# Fitting a nanobody to a polyketide cyclase

This site on a polyketide cyclase from Actinomycetes is built largely from valine, isoleucine, leucine and alanine, with a few polar groups among them. Such a surface offers little directional chemistry to orient a partner, so the problem is how to make one placement of a nanobody preferable to all others.

Target sequence: MTWYPLDPADDAFLRTAPAITTKVIEVPVPVETLWQALAADDAVVSWGPGATKVRWQGERPYGVGTIREVTVGGAVTVREKFYRWDENERMTFAVTESTKPGIRRFAEDYVVESTPTGSKLTWTVAVEVAKFAGPSAVIVKQGLSLAVGSMINGLKKKLEAR

Starting nanobody: QVQLVETGGGLVQPGGSLRLSCTASGFTISDYGMHWVRQAPGKGLEWLSGIMGKTDVTFYADSVKGRFTISRDNAKNTLYLQMNSLQPDDTAVYFCAKSSGFFLGFVPDYWGQGTQVTVSS

All structures and binding outcomes here are computed predictions, not measurements. Numbering runs sequentially along each chain and follows no antibody scheme. The starting design is the first lead, and it has no reliable placement on the target.

## Mutant 1: Tyr106, Leu108

With tyrosine in place of Phe106 and leucine in place of Pro108, the binder is predicted to underperform the current lead. The changes add a hydroxyl and free the backbone in CDR3, the third binding loop. Neither design docks reliably, so contacts cannot explain the decline.

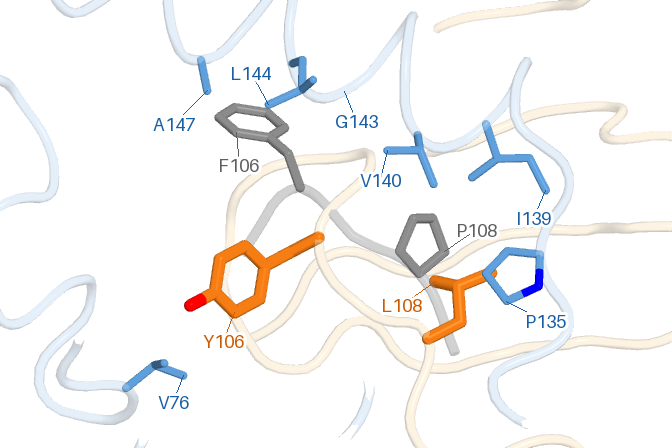
Binder Tyr106 and Leu108 with target Ile139, Gly143 and Leu144, showing old side chains in gray, new ones in orange and target residues in blue. Dashes in these pictures mark polar contacts in a single prediction; the description keeps to bonds found in a majority of the models.

## Mutant 2: Ile101, Lys103, Val104, Thr108

Putting isoleucine in place of Gly101, lysine in place of Phe103, valine in place of Leu104 and threonine in place of Pro108 yields predicted binding about equal to the current lead's. The placement stays uncertain, so the tie says little about whether the site accepts a charge.

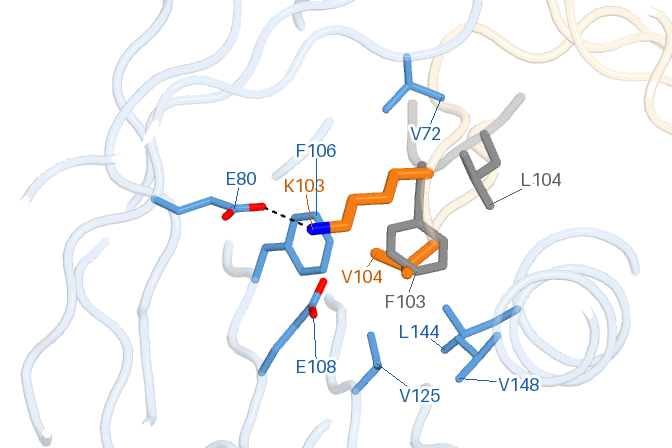
Binder Lys103 and Val104 with target Val72, Glu80 and Glu108.

## Mutant 3: Glu102, Met103, Leu108

Consider glutamate in place of Phe102, methionine in place of Phe103 and leucine in place of Pro108, which together tend to worsen predicted binding. Trading aromatic rings for an acid and a flexible chain may cost nonpolar surface, but there is no dependable pose to check this against.

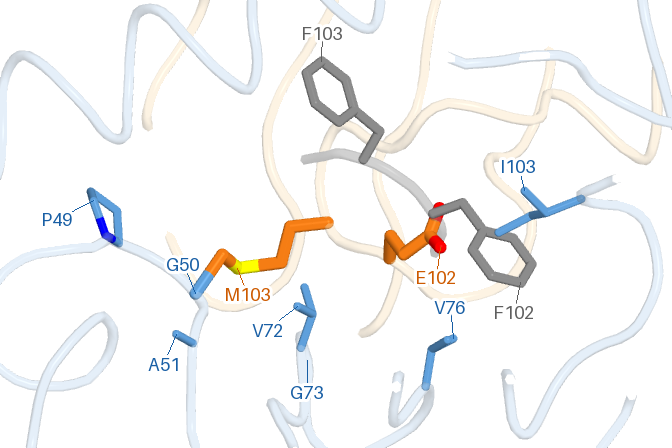
Binder Glu102 and Met103 with target Pro49, Val72 and Val76, the old binder overlaid on the new pose.

## Mutant 4: His54, Ile103, Leu107

Given histidine in place of Lys54, isoleucine in place of Phe103 and leucine in place of Val107, the binder is expected to perform like the current lead. Both CDR3 changes preserve hydrocarbon character, and the docking remains unresolved.

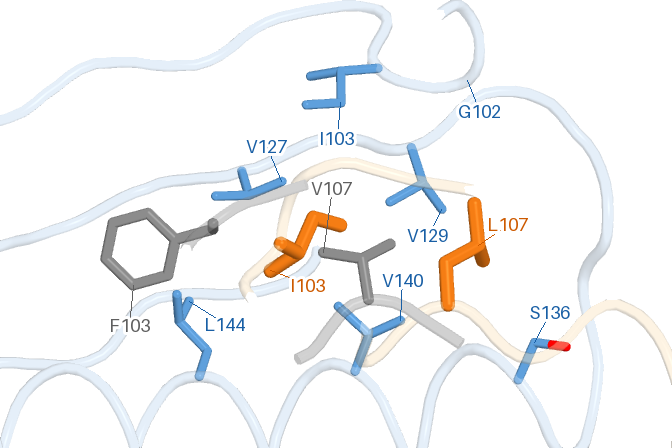
Binder Ile103 and Leu107 with target Val127, Val129 and Leu144.

## Mutant 5: Ser57, Leu102, Tyr104, Arg106

Introducing serine in place of Val57, leucine in place of Phe102, tyrosine in place of Leu104 and arginine in place of Phe106 yields a looser predicted binder than the current lead. Added polarity might suit the site poorly, though no trustworthy contacts support that reading.

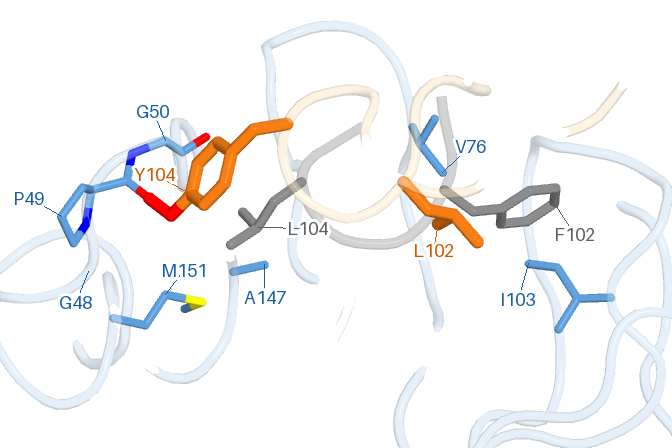
Binder Leu102 and Tyr104 with target Pro49, Val76 and Met151.

## Mutant 6: Met102, Asn104, Pro106, Gly108

Take methionine in place of Phe102, asparagine in place of Leu104, proline in place of Phe106 and glycine in place of Pro108, which tend to weaken modelled binding. CDR3 loses aromatic bulk and its proline moves. Without a settled pose, the cause stays open.

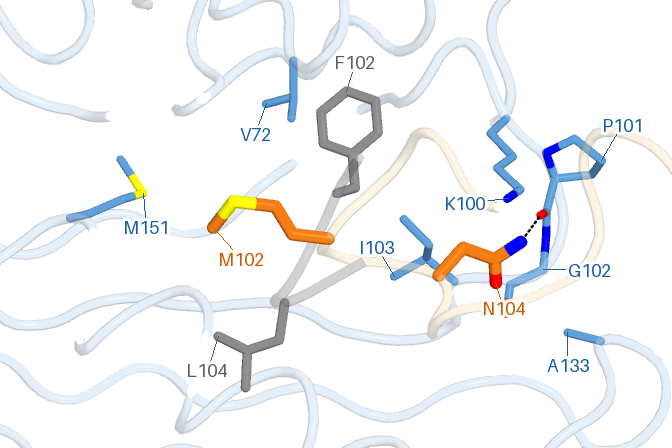
Binder Met102 and Asn104 with target Val72, Ile103 and Met151, the old binder overlaid on the new pose.

## Mutant 7: Tyr102, Met104, Met108

With tyrosine in place of Phe102 and methionine in place of both Leu104 and Pro108, the binder is computed to underperform the current lead. These side chains are still largely hydrophobic, and the uncertain docking offers no explanation. The starting design remains the lead.

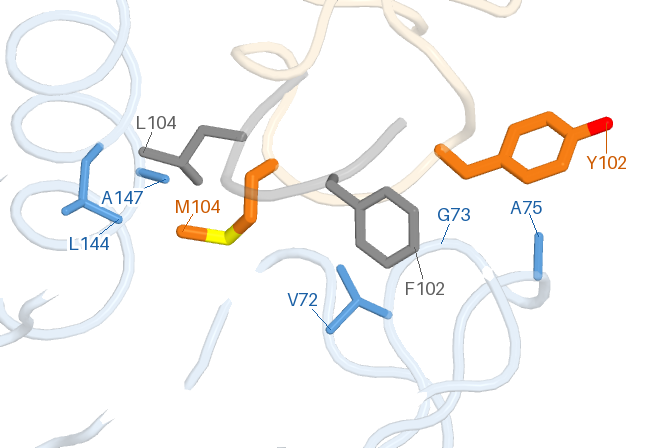
Binder Tyr102 and Met104 with target Val72, Leu144 and Ala147, the old binder overlaid on the new pose.

## Mutant 8: Pro53, Phe104

Proline in place of Gly53 and phenylalanine in place of Leu104, applied together, yield a tighter predicted binder. A defined pose now appears. Binder Pro53, in CDR2, rests against target loop residues Gly73 and Ala75, while binder Phe104 meets target Val72 on a strand and Met151 on a helix.

Proline may steady CDR2, and the broad ring may bridge strand and helix better than leucine can. Neither change is tested alone, and both carry forward.

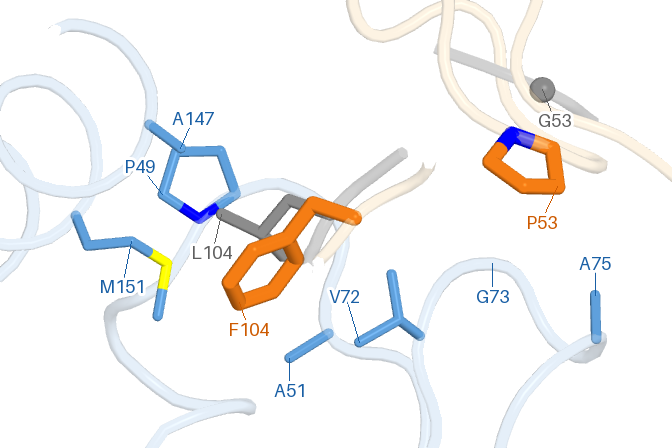
Binder Pro53 and Phe104 with target Val72, Gly73, Ala75 and Met151.

## Mutant 9: Ser103, Ile105

Consider serine in place of Phe103 and isoleucine in place of Gly105, which tend to leave predicted binding alone. Binder Phe103 lies against target Phe106, Val125, Val127 and Leu144, whereas serine only grazes target Val72 and Val76. Binder Gly105 has no lasting contact, but isoleucine takes over target Phe106, Val127 and Leu144.

One hydrophobic side chain appears to stand in for another. Elsewhere, packing against target Pro135, Ile139 and Gly143 is lost. The current lead is unchanged.

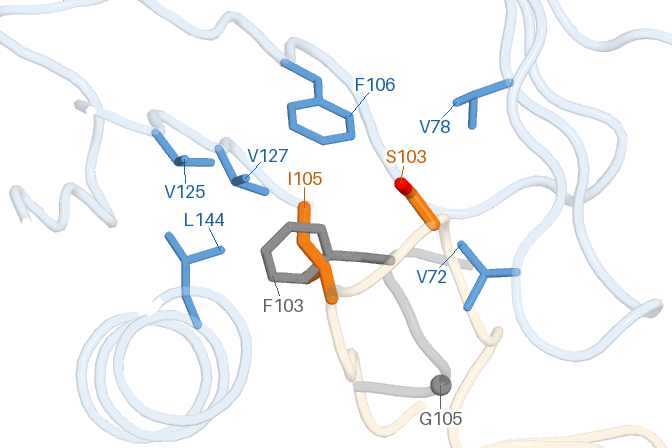
Binder Ser103 and Ile105 with target Phe106, Val125, Val127 and Leu144.

## Mutant 10: Asn30, Leu53, Ser103, Ile105

With asparagine in place of Ser30, leucine in place of Pro53, serine in place of Phe103 and isoleucine in place of Gly105, the binder is predicted to outperform the current lead. The pose shifts. Binder position 53 trades target Gly73 and Ala75 for Val76, and binder Ser103 settles against target Val72. Binder Ile105 covers target Ile103, Phe106 and Val127, partly replacing the lost ring.

Binder Trp47, Met52 and Lys54 gain contact with target Gly143, Val72 and Ala75, respectively, while binder Phe106 and Pro108 give up some helix contacts. Only Asn30 and Leu53 distinguish this design from mutant 9. Position 30 makes no steady contact before or after, so leucine is the likelier contributor. All four changes carry forward.

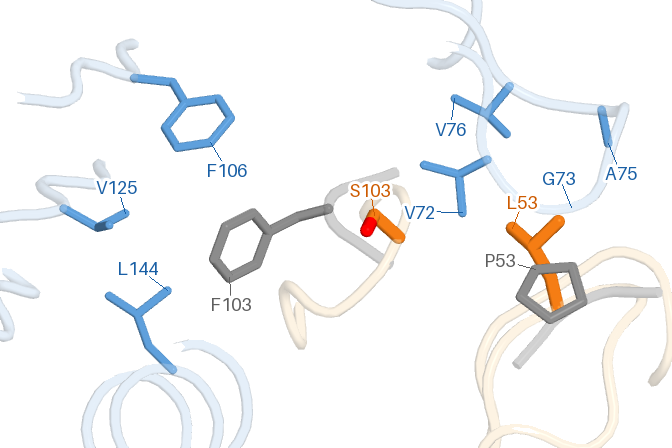
Binder Leu53 and Ser103 with target Val72, Ala75, Val76 and Phe106.

## Mutant 11: Gln101, Ile103, Met105, Thr107

Putting glutamine in place of Gly101, isoleucine in place of Ser103, methionine in place of Ile105 and threonine in place of Val107 yields a looser modelled binder. Binder Gln101 gains a hydrogen bond to the backbone of target Gly102. However, methionine holds none of the contacts made by binder Ile105, the new isoleucine only brushes target Val72, and threonine keeps target Val129 while losing Gly102 and Ile103.

Binder Tyr32 and Phe104 also release target Lys100 and Leu144, respectively. The hydrogen bond apparently cannot repay so much lost packing.

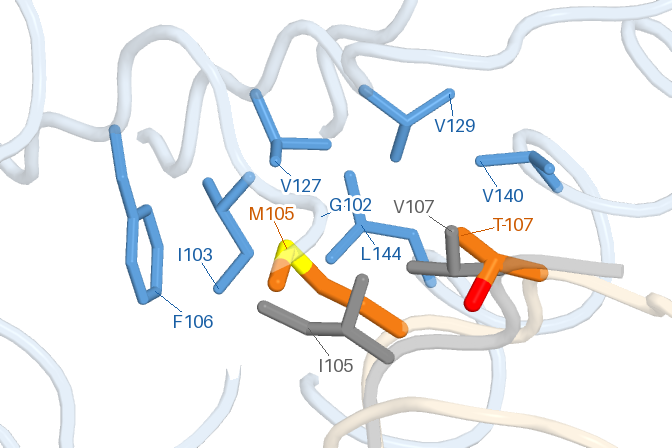
Binder Met105 and Thr107 with target Ile103, Phe106, Val127 and Val129.

## Mutant 12: Phe103, Leu104, Pro105

Consider phenylalanine in place of Ser103, leucine in place of Phe104 and proline in place of Ile105, which tend to worsen computed binding. Binder position 104 leaves target Leu144, Ala147 and Met151 for target Phe106. Proline retains only target Ile103, and binder position 103 leaves target Val72 to skim Ala147.

The loop seems to lose its hold on both helix and strands, perhaps because leucine covers less surface and proline restricts the backbone.

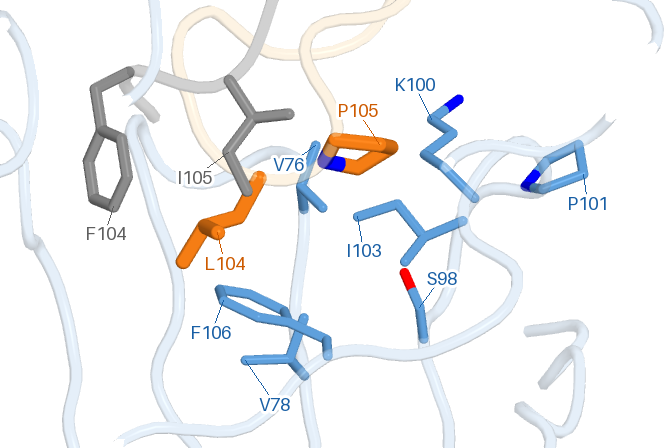
Binder Leu104 and Pro105 with target Val76, Ile103 and Phe106, the old binder overlaid on the new pose.

## Mutant 13: Asp32, Ser52

Given aspartate in place of Tyr32 and serine in place of Met52, the binder is predicted to fall far below the current lead. In the lead, binder Tyr32 leans on target Lys100, and binder Met52 on target Gly50 and Val72. The mutant no longer docks reliably.

An acid near a lysine might look attractive, but both replacements are short and polar, and they probably remove packing that supports the pose.

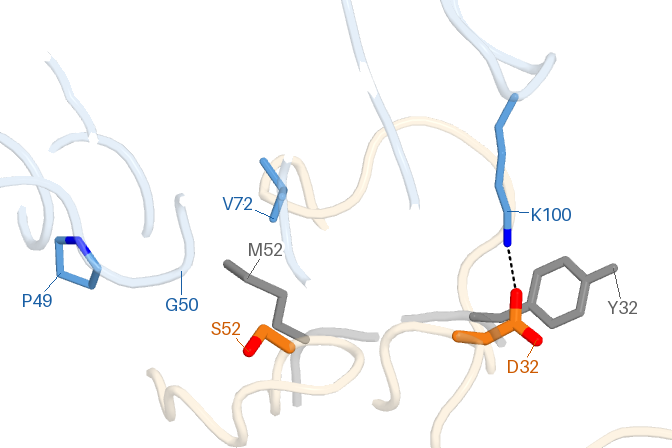
Binder Asp32 and Ser52 with target Gly50, Val72 and Lys100.

## Mutant 14: Lys53, Asn99, Arg102

Introducing lysine in place of Leu53, asparagine in place of Ser99 and arginine in place of Phe102 yields a far looser predicted binder. In the current lead, binder Leu53 touches target Val76, binder Phe102 sits among target Val76, Val78, Ser98, Ile103 and Phe106, and binder Ser99 has no steady partner.

The mutant has no dependable pose. A plausible cause is the cost of stripping water from positive charges against a mostly nonpolar surface.

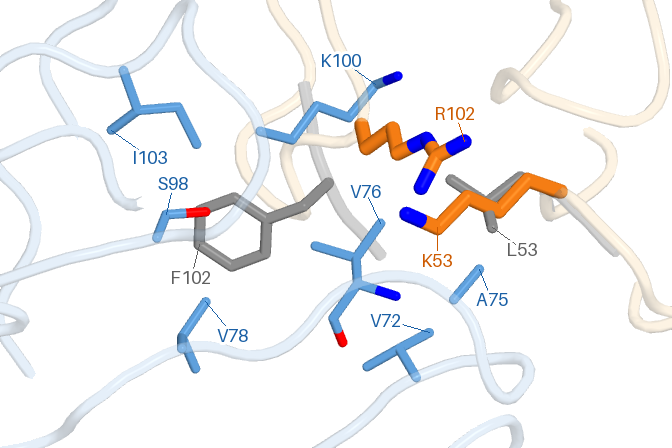
Binder Lys53 and Arg102 with target Val76, Val78 and Ile103, the mutant overlaid on the earlier design's pose.

## Mutant 15: Ala54, Glu100, His102

Take alanine in place of Lys54, glutamate in place of Ser100 and histidine in place of Phe102, which leave expected binding about the same. Alanine keeps target Gly73 but loses Ala75, and glutamate rests on target Pro101, which serine only grazes. Histidine retains target Val78, Ile103 and Phe106 while losing Val76 and Ser98.

A flat ring at binder position 102 may be enough, even a more polar one. These changes are not kept.

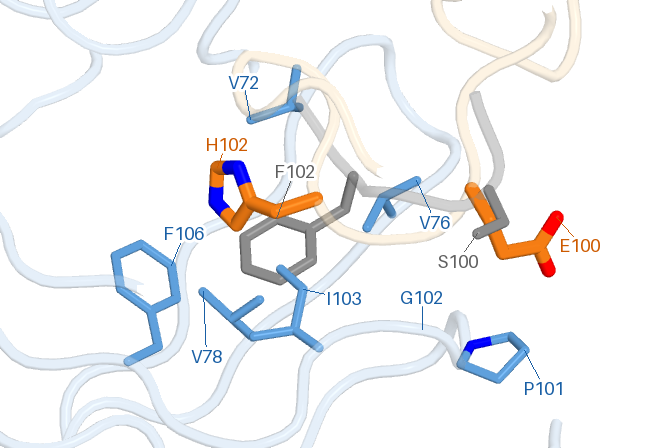
Binder Glu100 and His102 with target Val78, Pro101, Ile103 and Phe106.

## Mutant 16: Leu100, Gln101, Phe103

With leucine in place of Ser100, glutamine in place of Gly101 and phenylalanine in place of Ser103, the binder is predicted to outperform the current lead. Where binder Ser103 reaches only target Val72, the ring also meets target Val70 and Phe106. Binder Leu100 has no steady contact, and Gln101 merely brushes target Val76 and Lys100.

Binder Leu45 gains a backbone hydrogen bond to target Gln142, and binder Phe104 and Pro108 pick up target Val125 and Ile139, respectively. Packing is lost from binder Tyr32, Met52 and Phe102 to target Lys100, Gly50 and Val76, in that order.

Fuller packing by Phe103 is a reasonable explanation, though the change is not isolated. The same ring makes little contact in mutant 12, so it may depend on its neighbors Phe104 and Ile105. All three changes carry forward.

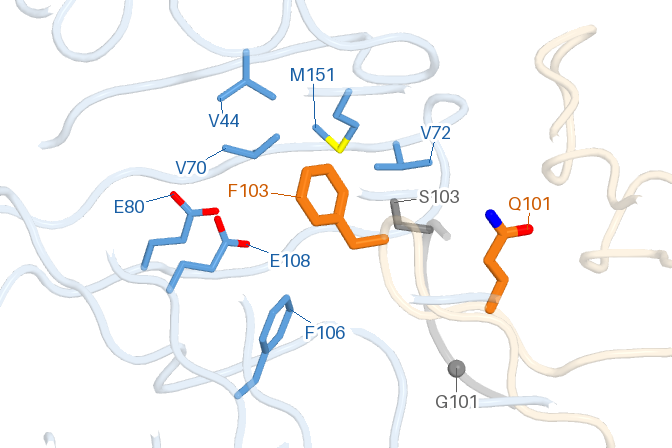
Binder Gln101 and Phe103 with target Val70, Val72 and Phe106.

## Mutant 17: Val59, Leu107

Valine in place of Phe59 and leucine in place of Val107, applied to the current lead, yield a far looser predicted binder. Binder Phe59 lies on target Ala147 and Ser150, whereas valine meets Leu146 instead. Leucine preserves the contact with target Val129.

Binder Phe104 loses target Val125 and Leu144, and target Pro135 passes from binder Leu45 to Pro108. Both changes are nonpolar, so shape is the probable problem: the missing ring, the longer leucine or both may disturb packing beyond their own positions.

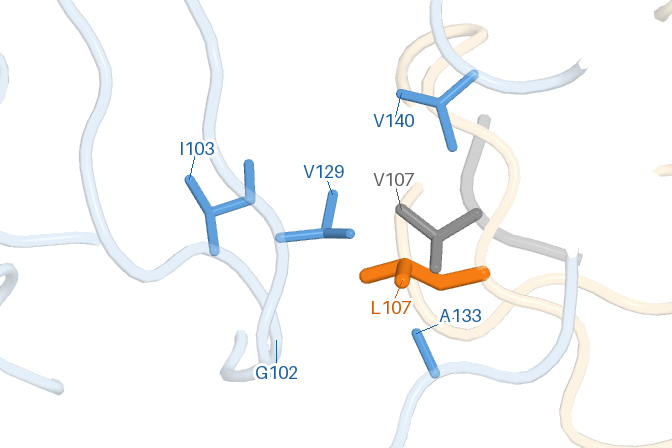
Binder Leu107 with target Ile103, Val129 and Val140.

## Mutant 18: Tyr53, Ser55, Pro102

Consider tyrosine in place of Leu53, serine in place of Thr55 and proline in place of Phe102, which sharply worsen predicted binding. In the current lead, binder Leu53 and Thr55 only skim the target around Gly73, while binder Phe102 rests on target Ile103. The mutant cannot be placed reliably. Proline may distort CDR3, or tyrosine may crowd the target loop, but no contacts are available to decide.

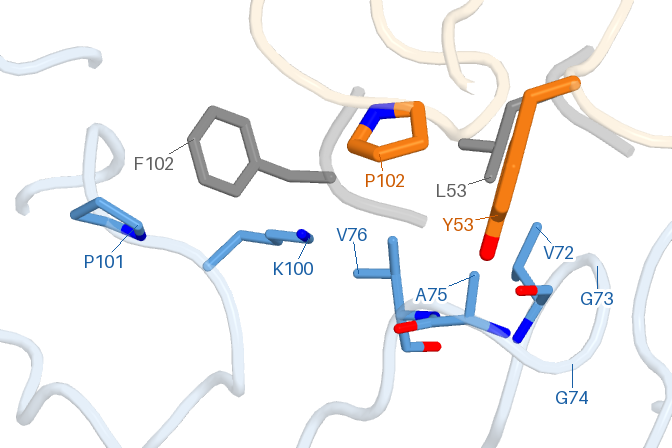
Binder Tyr53 and Pro102 with target Gly73, Ala75 and Val76, the mutant overlaid on the earlier design's pose.

## The resulting design

Mutant 16 is the best design overall, with far better predicted binding than the start and a moderately confident modelled interface. It differs from the start by Asn30, Leu53, Leu100, Gln101, Phe104 and Ile105. Its Phe103 is the original residue, restored.

Final nanobody: QVQLVETGGGLVQPGGSLRLSCTASGFTINDYGMHWVRQAPGKGLEWLSGIMLKTDVTFYADSVKGRFTISRDNAKNTLYLQMNSLQPDDTAVYFCAKSLQFFFIFVPDYWGQGTQVTVSS

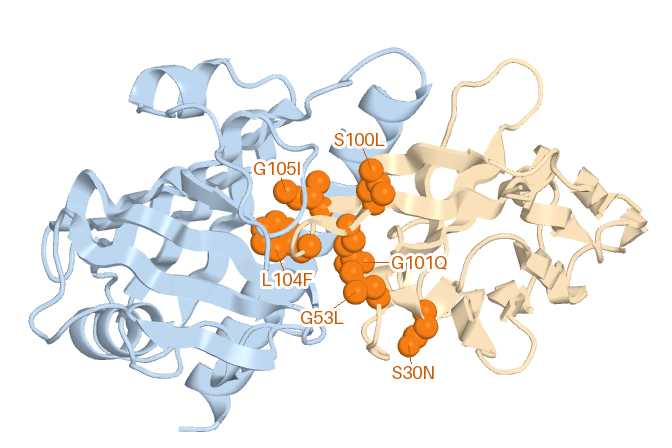
The whole final complex, with the target in pale blue, the binder in pale orange and side chains that differ from the start as orange spheres.

## What this target wants from a binder

The predictions favor a hydrophobic CDR3 that spans the target's strands and helix. An aromatic ring at binder position 103 covers target Val70, Val72 and Phe106. Another at 104 reaches from target Phe106 and Val125 to Leu144, Ala147, Val148 and Met151. A branched aliphatic side chain at binder position 105 fits target Phe106, Val127 and Leu144. On either side, the favored designs keep a flat ring at binder position 102 against target Ile103, and valine at 107 against target Val129.

Modelled support comes from binder Phe59 on target Ala147 and Ser150, binder Met52 on target Val72, and binder Val57 on target Pro49 and Gly50. The binder's framework residues Val37, Leu45, Trp47 and Trp111 join Pro108 around target Ile139, while binder Leu45 and Trp47 make backbone hydrogen bonds to target Gln142.

The predictions disfavor combinations that put positive charges at binder positions 53 and 102, short polar residues at 32 and 52, or proline at 102 or 105, as well as those that remove the ring at 59 or 104. Each warning comes from changes made together, so none convicts a single residue. Nonpolar character alone does not appear sufficient, and the predictions favor side chains whose size and shape let their neighbors pack too.